# An antibody Fv against a bacterial DUF1844 domain-containing protein

The binder covers a mostly helical surface of this bacterial DUF1844 domain-containing protein, where leucines and other aliphatic side chains lie among threonines, glycines and charged residues. Every structure and binding outcome here is computed, with no measurement behind it.

Target sequence: MSSGDEKRGETFVMRGEARSASEESISFSTFIVGLGTAVLIHLGGAPNPETGQTEKDLPLARQNLDLLSMLRAKTRGNLTAEEEKLFDGLLADLRLRYVEATKR

Starting Fv: VH: QVQLVQSGAEVKKPGASVKVSCKASGYTFNIYAINWVRQATGQGLEWMGWMFPVNGYRGYAQKFQGRVTMTRNTSISTAYMELSSLRSEDTAVYYCARTSRPFFSARDQRLDVWGQGTTVTVSS VL: QSVLTQPPSVSAAPGQKVTISCSGSSSNIGKADVYWYQQLPGTAPKLLIYSNNKRPSGIPDRFSGSKSGTSATLGITGLQTGDEADYYCGTTDIKKFDGPVFGGGTKLTVL

The two are predicted to dock like this:
Amino acid sequence: MSSGDEKRGETFVMRGEARSASEESISFSTFIVGLGTAVLIHLGGAPNPETGQTEKDLPLARQNLDLLSMLRAKTRGNLTAEEEKLFDGLLADLRLRYVEATKR
Amino acid sequence: QVQLVQSGAEVKKPGASVKVSCKASGYTFNIYAINWVRQATGQGLEWMGWMFPVNGYRGYAQKFQGRVTMTRNTSISTAYMELSSLRSEDTAVYYCARTSRPFFSARDQRLDVWGQGTTVTVSS
Amino acid sequence: QSVLTQPPSVSAAPGQKVTISCSGSSSNIGKADVYWYQQLPGTAPKLLIYSNNKRPSGIPDRFSGSKSGTSATLGITGLQTGDEADYYCGTTDIKKFDGPVFGGGTKLTVL
């Protein structure tokens, strides 16, 4: 169930659409790196580009991390070897950062 | 094959700004962070900040907060670093460099490809 | 001043061996990978060692790296005059907001 329907896949698709400017980089890898940076922002790892402020929001970081985990499960069997390696590495890195952030 | 090529040397007066470009080729520009590192004559390497081209996400070293802006133009695979309110202490060689992994690694942020460097001289 | 401490200089004769130390902390070298850069005079740094002890393609095996506790070591055997350069260790601090941290650098002179 917790399929992408409640989020409408459009959220993911629309993010990759800088017209001609994005032709060299509209890819699944680009998409999941973008989502990963959102998690990093909520972990307090960088300023929010909208506000310019660095803010830790662990519940929101966790929510976005759970979204990435759901995407990993729903893409099983449909990723290239390179995409799998990137996605698994990204999840491992973000999970580690989340755990470190909860310790203080 | 993987390359970062930077813009040429700059001479600036105190109080001015400088914008250095870094053109990438031979790899997927959007998914590797670009870092900026500077080095004054006879000094060590000083990390200034990093930027992800895919969405422009960036983080700056505290020393440069408020004076540095890191941007990109993905259609031409080019990153930029702009440093404002220049002082004589900003005289240095400025390097762009790519992280070796696509995406951020908590345990490994090695810089595997470096640009040739851009000398910025700030003199009155 | 540097987060990672290196000796400012070392020297040895051609053909000899030298080691360069890099001292850090439990939140950086103790928990994260160590890498080394070579900077020949007038050039950009070049990655020499990564993952504590691995060499990129094209780096000869007379360059080696190791790590123990919160310290790391670069070893260079069979010194050549072309090895005369500045050497920097680098790592990541997993408790701080990210960016590579560098040692202060070590100038190697081949006499």

Numbering runs sequentially along each chain, without an antibody scheme. Initially, CDR-H1 and CDR-H2 cover the target from Ser29 to Ile41, and CDR-L3 meets the loop at Gly44 and Gly45. CDR-H3 bridges the first stretch and a second one, from Leu86 to Arg97.

## The heavy-chain loops over the helices

Trial 1 makes heavy-chain p.Asn30Asp + p.Ile31Met + p.Ser105Pro. Ile31 rests against target Ser29, Thr30 and Val33, while Asn30 grazes target Thr30 and Ser105 grazes target Asp93 and Arg97. Given these mutations, the variant is expected to fall short of the running best, the starting Fv, in binding the target. No reliable complex emerges. Proline may distort CDR-H3, but its effect is not isolated.

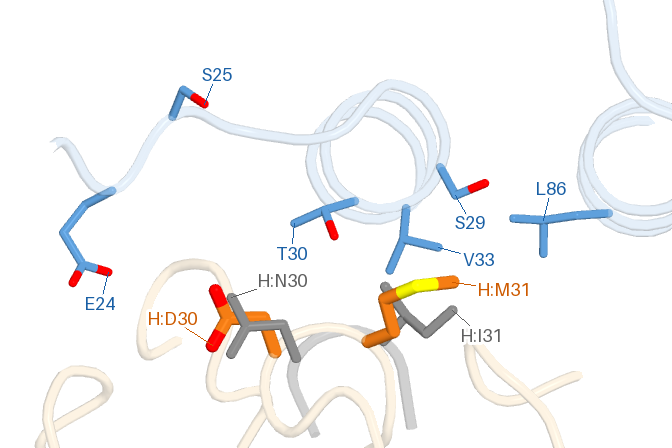
Heavy-chain p.Asn30Asp + p.Ile31Met near target Ser29, Thr30 and Val33, with old side chains gray, new ones orange and target residues blue. Only one of the repeated predictions is pictured each time, with dashes for its possible hydrogen bonds; the text follows the consensus of the predictions, so the two can differ.

Trial 2 combines heavy-chain p.Phe52Leu + p.Phe103Tyr with light-chain p.Asp98Asn. Phe52 contacts target Val33 and Thr37; Phe103 contacts both, plus Gly36, Leu90 and Leu94. Light-chain Asp98 has no lasting partner. Predicted binding verdict: worsened. The Fv cannot be placed with confidence, perhaps because a tyrosine hydroxyl is costly to bury among leucines.

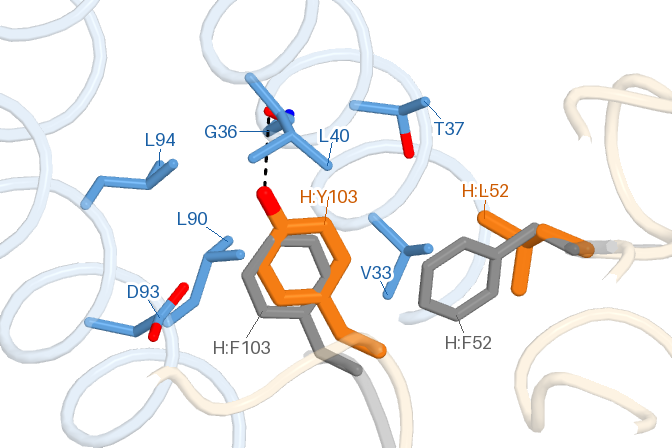
Heavy-chain p.Phe52Leu + p.Phe103Tyr near target Val33, Thr37, Leu90 and Leu94.

Trial 3 makes heavy-chain p.Thr28Asn + p.Asn30Lys + p.Phe104Ile. Thr28 has no consistent contact, Asn30 brushes target Thr30, and Phe104 leans on target Leu40. Binding-wise, the variant is predicted to be improved, and it becomes the running best. Ile104 makes a backbone hydrogen bond to target Arg97, Lys30 lies against target Thr30, and Asn28 skims target Ser27 and Thr30. Heavy-chain Phe103 leaves target Val33. The branched isoleucine may position the backbone for bonding, though CDR-H1 could also contribute.

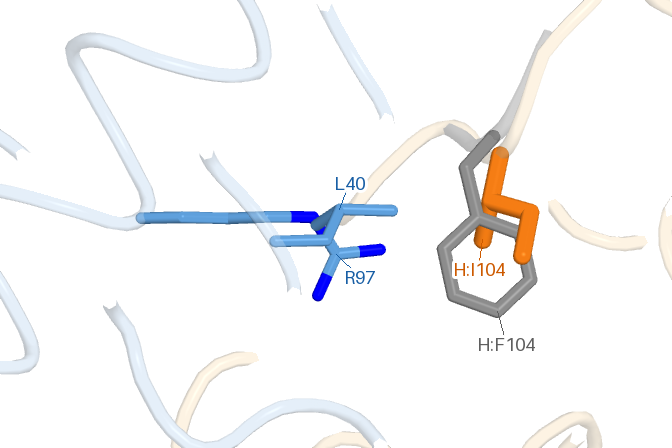
Heavy-chain p.Phe104Ile near target Leu40 and Arg97.

## The hydrophobic center and the adjoining loop

Trial 4 makes heavy-chain p.Phe103Arg + p.Arg107Tyr. Phe103 now sits among target Gly36, Thr37, Leu40, Leu90 and Leu94, and Arg107 touches target Leu96. When it comes to this pair, modelled binding gets much worse. There is no dependable arrangement to inspect, but burying a charge among leucines is a likely cost.

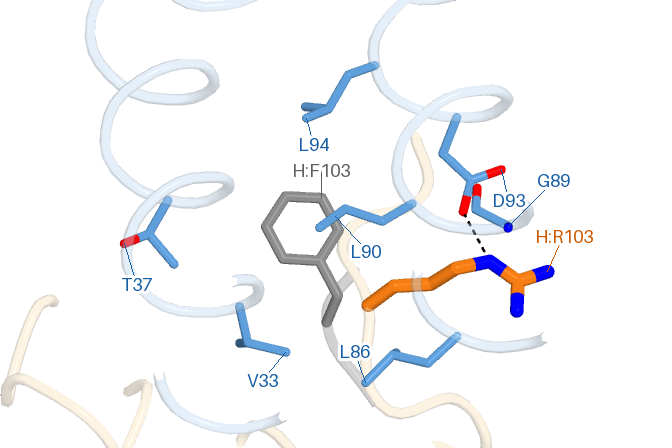
Heavy-chain p.Phe103Arg near target Thr37, Leu90, Asp93 and Leu94.

Trial 5 pairs heavy-chain p.Phe103Asp with light-chain p.Phe97Gln. Phe103 occupies the leucine-lined patch, while Phe97 covers target Leu40, Leu43, Gly44, Gly45 and Arg97. Flagging this pair: predicted to be far looser than the running best. No convincing complex forms, plausibly because both polar replacements give up broad nonpolar contact.

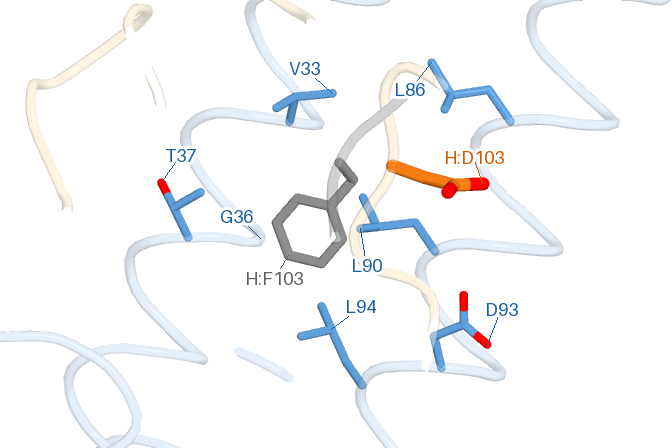
Heavy-chain p.Phe103Asp near target Gly36, Thr37, Leu90 and Leu94.

Trial 6 pairs heavy-chain p.Tyr57Ser with light-chain p.Phe97Ser. Tyr57 contacts target Thr37, Leu40, Ile41 and Ala46, hydrogen-bonding to the backbone of the last two. Light-chain Phe97 lies over the neighboring target glycines. Given two serines, the variant is expected to fall far short of the running best in binding. Its placement is uncertain; serine is probably too small to cover what the rings do.

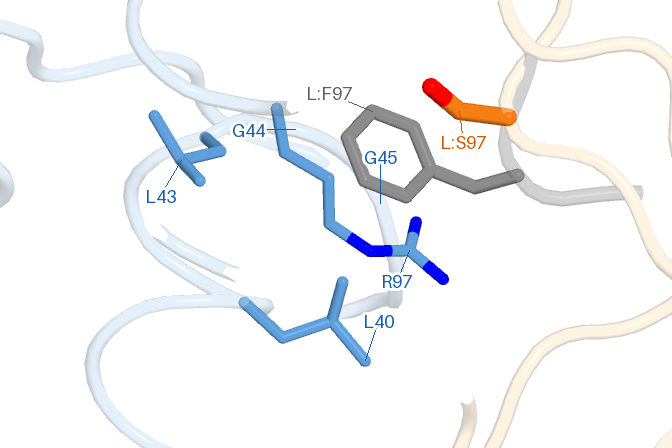
Light-chain p.Phe97Ser near target Leu40, Leu43, Gly44, Gly45 and Arg97.

Trial 7 pairs heavy-chain p.Arg58Lys with light-chain p.Phe97Tyr. Arg58 just reaches target Ala46 and Pro47, and Phe97 spans target Leu40, Leu43, the glycines and Arg97. Computed binding verdict: worsened. Lys58 keeps the same faint contacts. Tyr97 hydrogen-bonds to the backbone of target Leu43 but loses Leu40, while heavy-chain Ser105 gains a hydrogen bond to target Asp93. The added bonds may not repay the lost nonpolar contact.

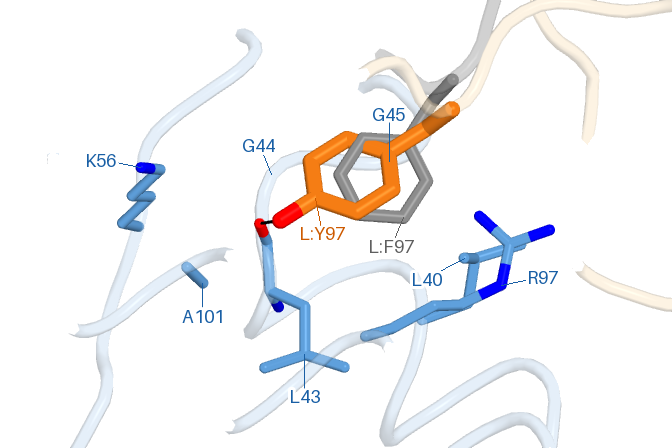
Light-chain p.Phe97Tyr near target Leu40, Leu43, Gly44, Gly45 and Arg97.

Trial 8 makes heavy-chain p.Val54Gly + p.Phe103Met. Val54 touches target Thr30, and Phe103 spans both helical stretches. Binding-wise, the variant is predicted to be severely impaired, with no trustworthy geometry. Flexible methionine may fill the patch less well than a flat ring, although removing the valine side chain could matter as much.

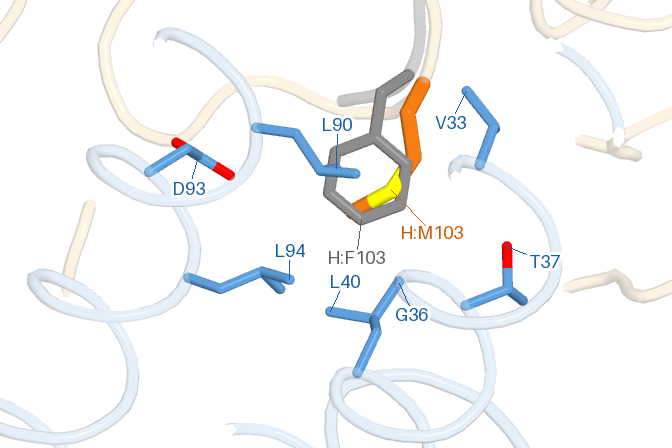
Heavy-chain p.Phe103Met near target Gly36, Thr37, Leu40, Leu90 and Leu94.

## CDR-H2 and the flanks of CDR-H3

Trial 9, still working from the trial 3 design, makes heavy-chain p.Phe52Leu + p.Asn55Lys. Phe52 lies on target Val33 and Thr37, and Asn55 hydrogen-bonds to that threonine. When it comes to these mutations, predicted binding gets better, and both are carried forward. Leu52 keeps the ring's partners, while Lys55 finds no stable one. Elsewhere in the heavy chain, Val54 reaches target Gly34, Ile104 reaches target Leu40, and Ser105 gains a backbone hydrogen bond to target Arg97. The loops may be settling closer. Since p.Phe52Leu is tolerated here, suspicion in trial 2 shifts toward its companions.

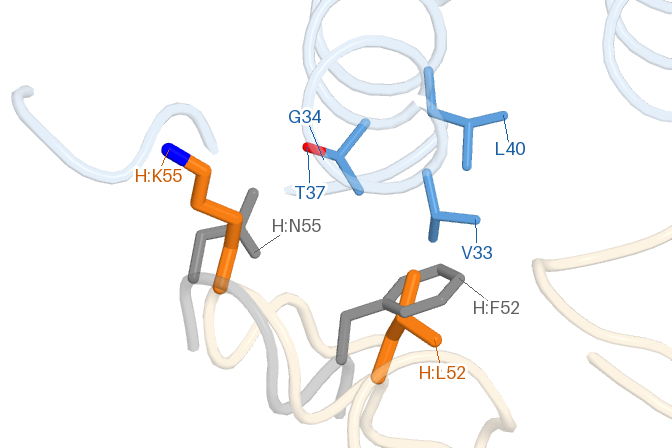
Heavy-chain p.Phe52Leu + p.Asn55Lys near target Val33, Gly34, Thr37 and Leu40.

Trial 10 makes heavy-chain p.Tyr57Gly + p.Pro102Lys + p.Arg107Tyr. Tyr57 contacts target Thr37 and Ile41, Pro102 meets target Leu86, and Arg107 meets target Leu96. Flagging this trio: expected to be much looser than the running best. The complex is unresolved. Losing both an aromatic surface and proline's rigidity could explain the drop.

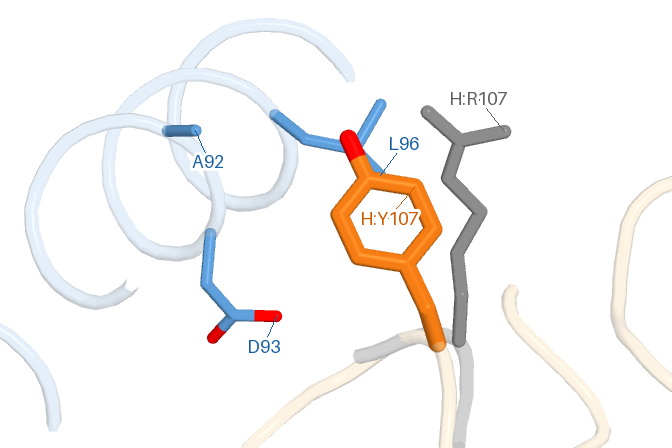
Heavy-chain p.Arg107Tyr, laid onto the earlier design's pose, near target Ala92, Asp93 and Leu96.

Trial 11 makes heavy-chain p.Lys55Asp + p.Ala106Asp. Lys55 lacks a regular partner; Ala106 touches target Asp93 and Arg97, with a backbone hydrogen bond to Asp93. Given these aspartates, binding is expected to fall short of the running best. Asp55 hydrogen-bonds to target Thr37, Asp106 forms a salt bridge with target Arg97, and heavy-chain Phe103 regains target Val33. However, the backbone bonds from heavy-chain positions 104 to 106 disappear, and light-chain Phe97 loses target Leu40. A carboxylate near target Asp93 may push the loop out of register.

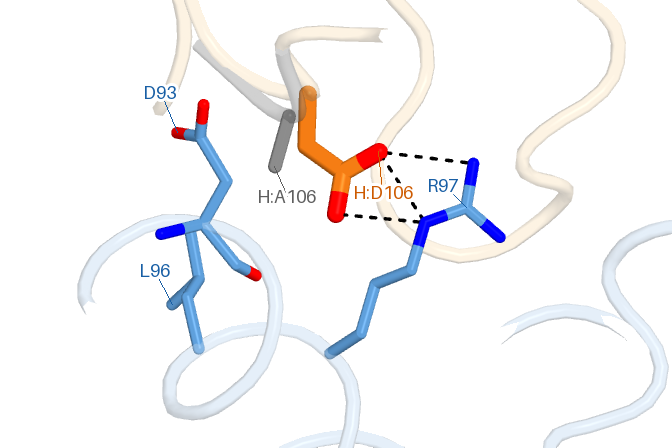
Heavy-chain p.Ala106Asp near target Asp93, Leu96 and Arg97.

## Around target Asp93 and Arg97

Trial 12 makes heavy-chain p.Ser105Arg + p.Ala106Leu. Ser105 and Ala106 make backbone hydrogen bonds to target Arg97 and Asp93, respectively. Predicted binding verdict: improved, making this the running best. Arg105 lies against target Asp93. Leu106 keeps its backbone bond and contacts target Leu96 and Arg97, though light-chain Phe97 loses target Leu40. Complementary charge and added nonpolar surface may both help.

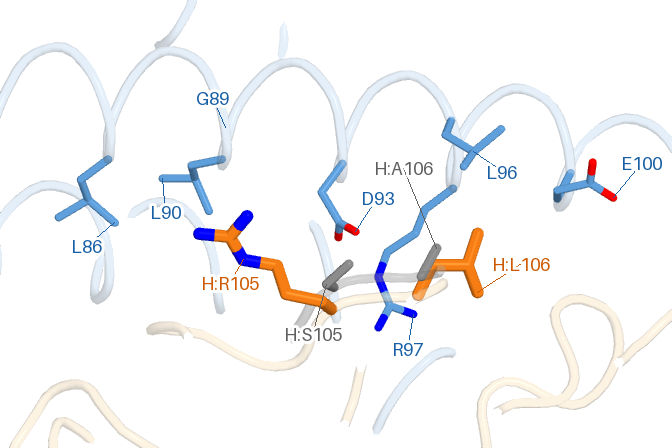
Heavy-chain p.Ser105Arg + p.Ala106Leu near target Gly89, Asp93, Leu96 and Arg97.

Trial 13 makes light-chain p.Asp98Ser + p.Gly99Ala in CDR-L3, where neither residue touches the target consistently. Binding-wise, the variant is modelled as improved and becomes the running best. Ser98 hydrogen-bonds to target Arg97, while Ala99 has no persistent contact. Heavy-chain Val54 gains target Val33, and heavy-chain Tyr57 gains target Leu40 and a bond to the Gly45 backbone. Some heavy-chain contacts with target Ala46, Pro49 and Leu96 lapse. The benefit may come from serine's bond or from this wider adjustment.

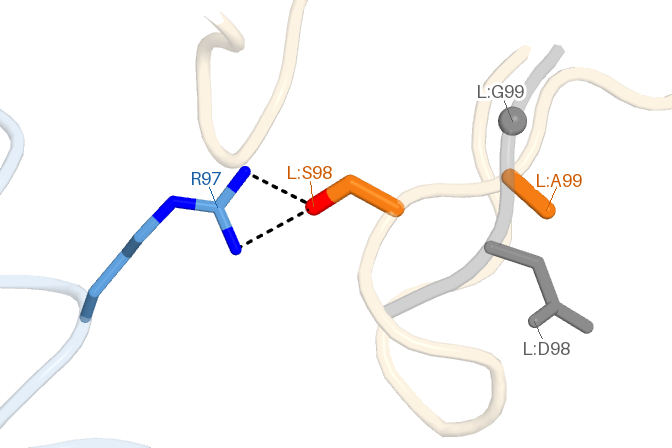
Light-chain p.Asp98Ser + p.Gly99Ala near target Arg97, with the old binder laid onto the new pose.

Trial 14 makes heavy-chain p.Arg105Ser + p.Leu106Gly. Arg105 now touches target Asp93, hydrogen-bonds to the Gly89 backbone, and uses its own backbone to bond to Arg97. Heavy-chain Leu106 bonds to target Asp93 and covers Leu96 and Arg97. When it comes to this pair, computed binding gets far worse. Both new residues merely graze target Asp93 and Arg97, and contacts shift in CDR-H1 and CDR-H2. Because earlier running bests carry Ser105, flexible glycine may be the greater cost, but neither mutation is tested alone.

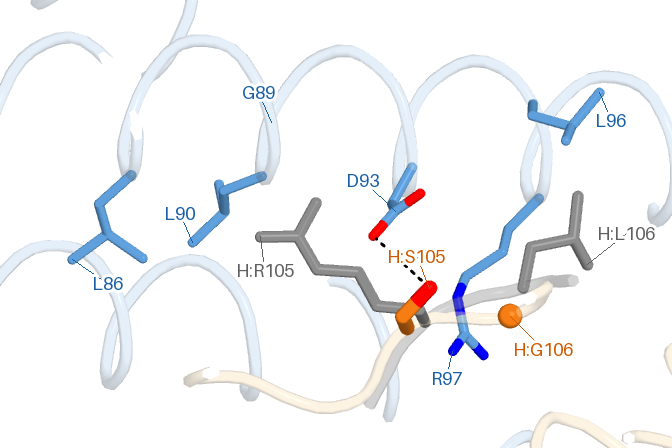
Heavy-chain p.Arg105Ser + p.Leu106Gly near target Gly89, Asp93, Leu96 and Arg97.

Trial 15 makes heavy-chain p.Pro102Leu + p.Arg105Glu + p.Leu106Tyr. Pro102 rests on target Leu86, while Arg105 and Leu106 together engage target Gly89, Asp93, Leu96 and Arg97. Flagging these mutations: predicted to be far looser than the running best. No credible bound structure results. Glutamate may repel target Asp93, and the other replacements may reshape or crowd the loop.

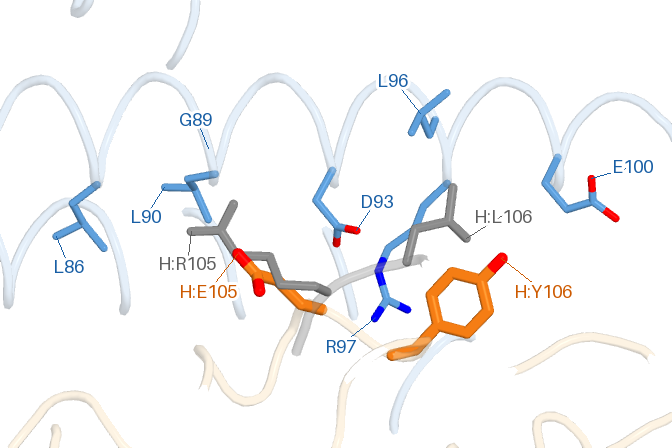
Heavy-chain p.Arg105Glu + p.Leu106Tyr near target Gly89, Asp93, Leu96 and Arg97.

## The whole interface

The overall best is the trial 13 design, predicted to bind far better than the start, with a confidently modelled interface. It carries heavy-chain p.Thr28Asn + p.Asn30Lys + p.Phe52Leu + p.Asn55Lys + p.Phe104Ile + p.Ser105Arg + p.Ala106Leu and light-chain p.Asp98Ser + p.Gly99Ala.

Final Fv: VH: QVQLVQSGAEVKKPGASVKVSCKASGYNFKIYAINWVRQATGQGLEWMGWMLPVKGYRGYAQKFQGRVTMTRNTSISTAYMELSSLRSEDTAVYYCARTSRPFIRLRDQRLDVWGQGTTVTVSS VL: QSVLTQPPSVSAAPGQKVTISCSGSSSNIGKADVYWYQQLPGTAPKLLIYSNNKRPSGIPDRFSGSKSGTSATLGITGLQTGDEADYYCGTTDIKKFSAPVFGGGTKLTVL

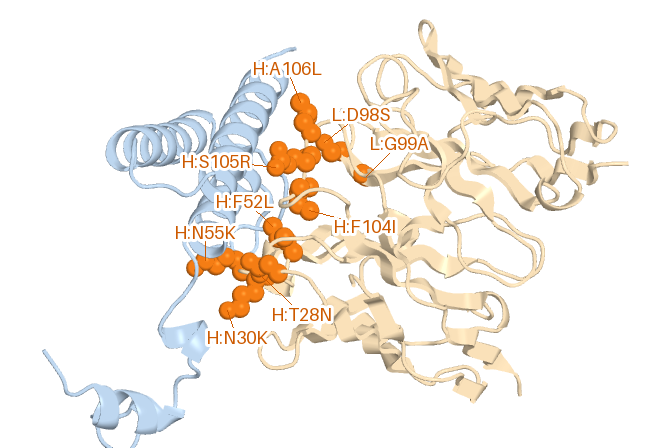
The final complex, with the target pale blue, the binder pale orange and side chains that differ from the start as orange spheres.

The predictions favor keeping the aromatic anchors: heavy-chain Phe103 among the target's leucines, and heavy-chain Tyr57 and light-chain Phe97 beside its glycine loop. Heavy-chain Ile31, Val54 and Pro102 supply surrounding nonpolar contact. Along target Asp93 to Arg97, they favor heavy-chain Ile104, Arg105 and Leu106, a positive side chain between aliphatic ones, all making backbone hydrogen bonds. Small, polar light-chain Ser98 also bonds to target Arg97, and light-chain Lys31 pairs with target Glu100.

Because the mutations come in groups, individual preferences remain inferences. On that basis, the predictions argue against replacing the anchors, even with similar residues, against acids at heavy-chain 105 or 106, and against proline at 105 or glycine at 106. They do not reward a new hydrogen bond or salt bridge that comes at the expense of the CDR-H3 backbone bonds.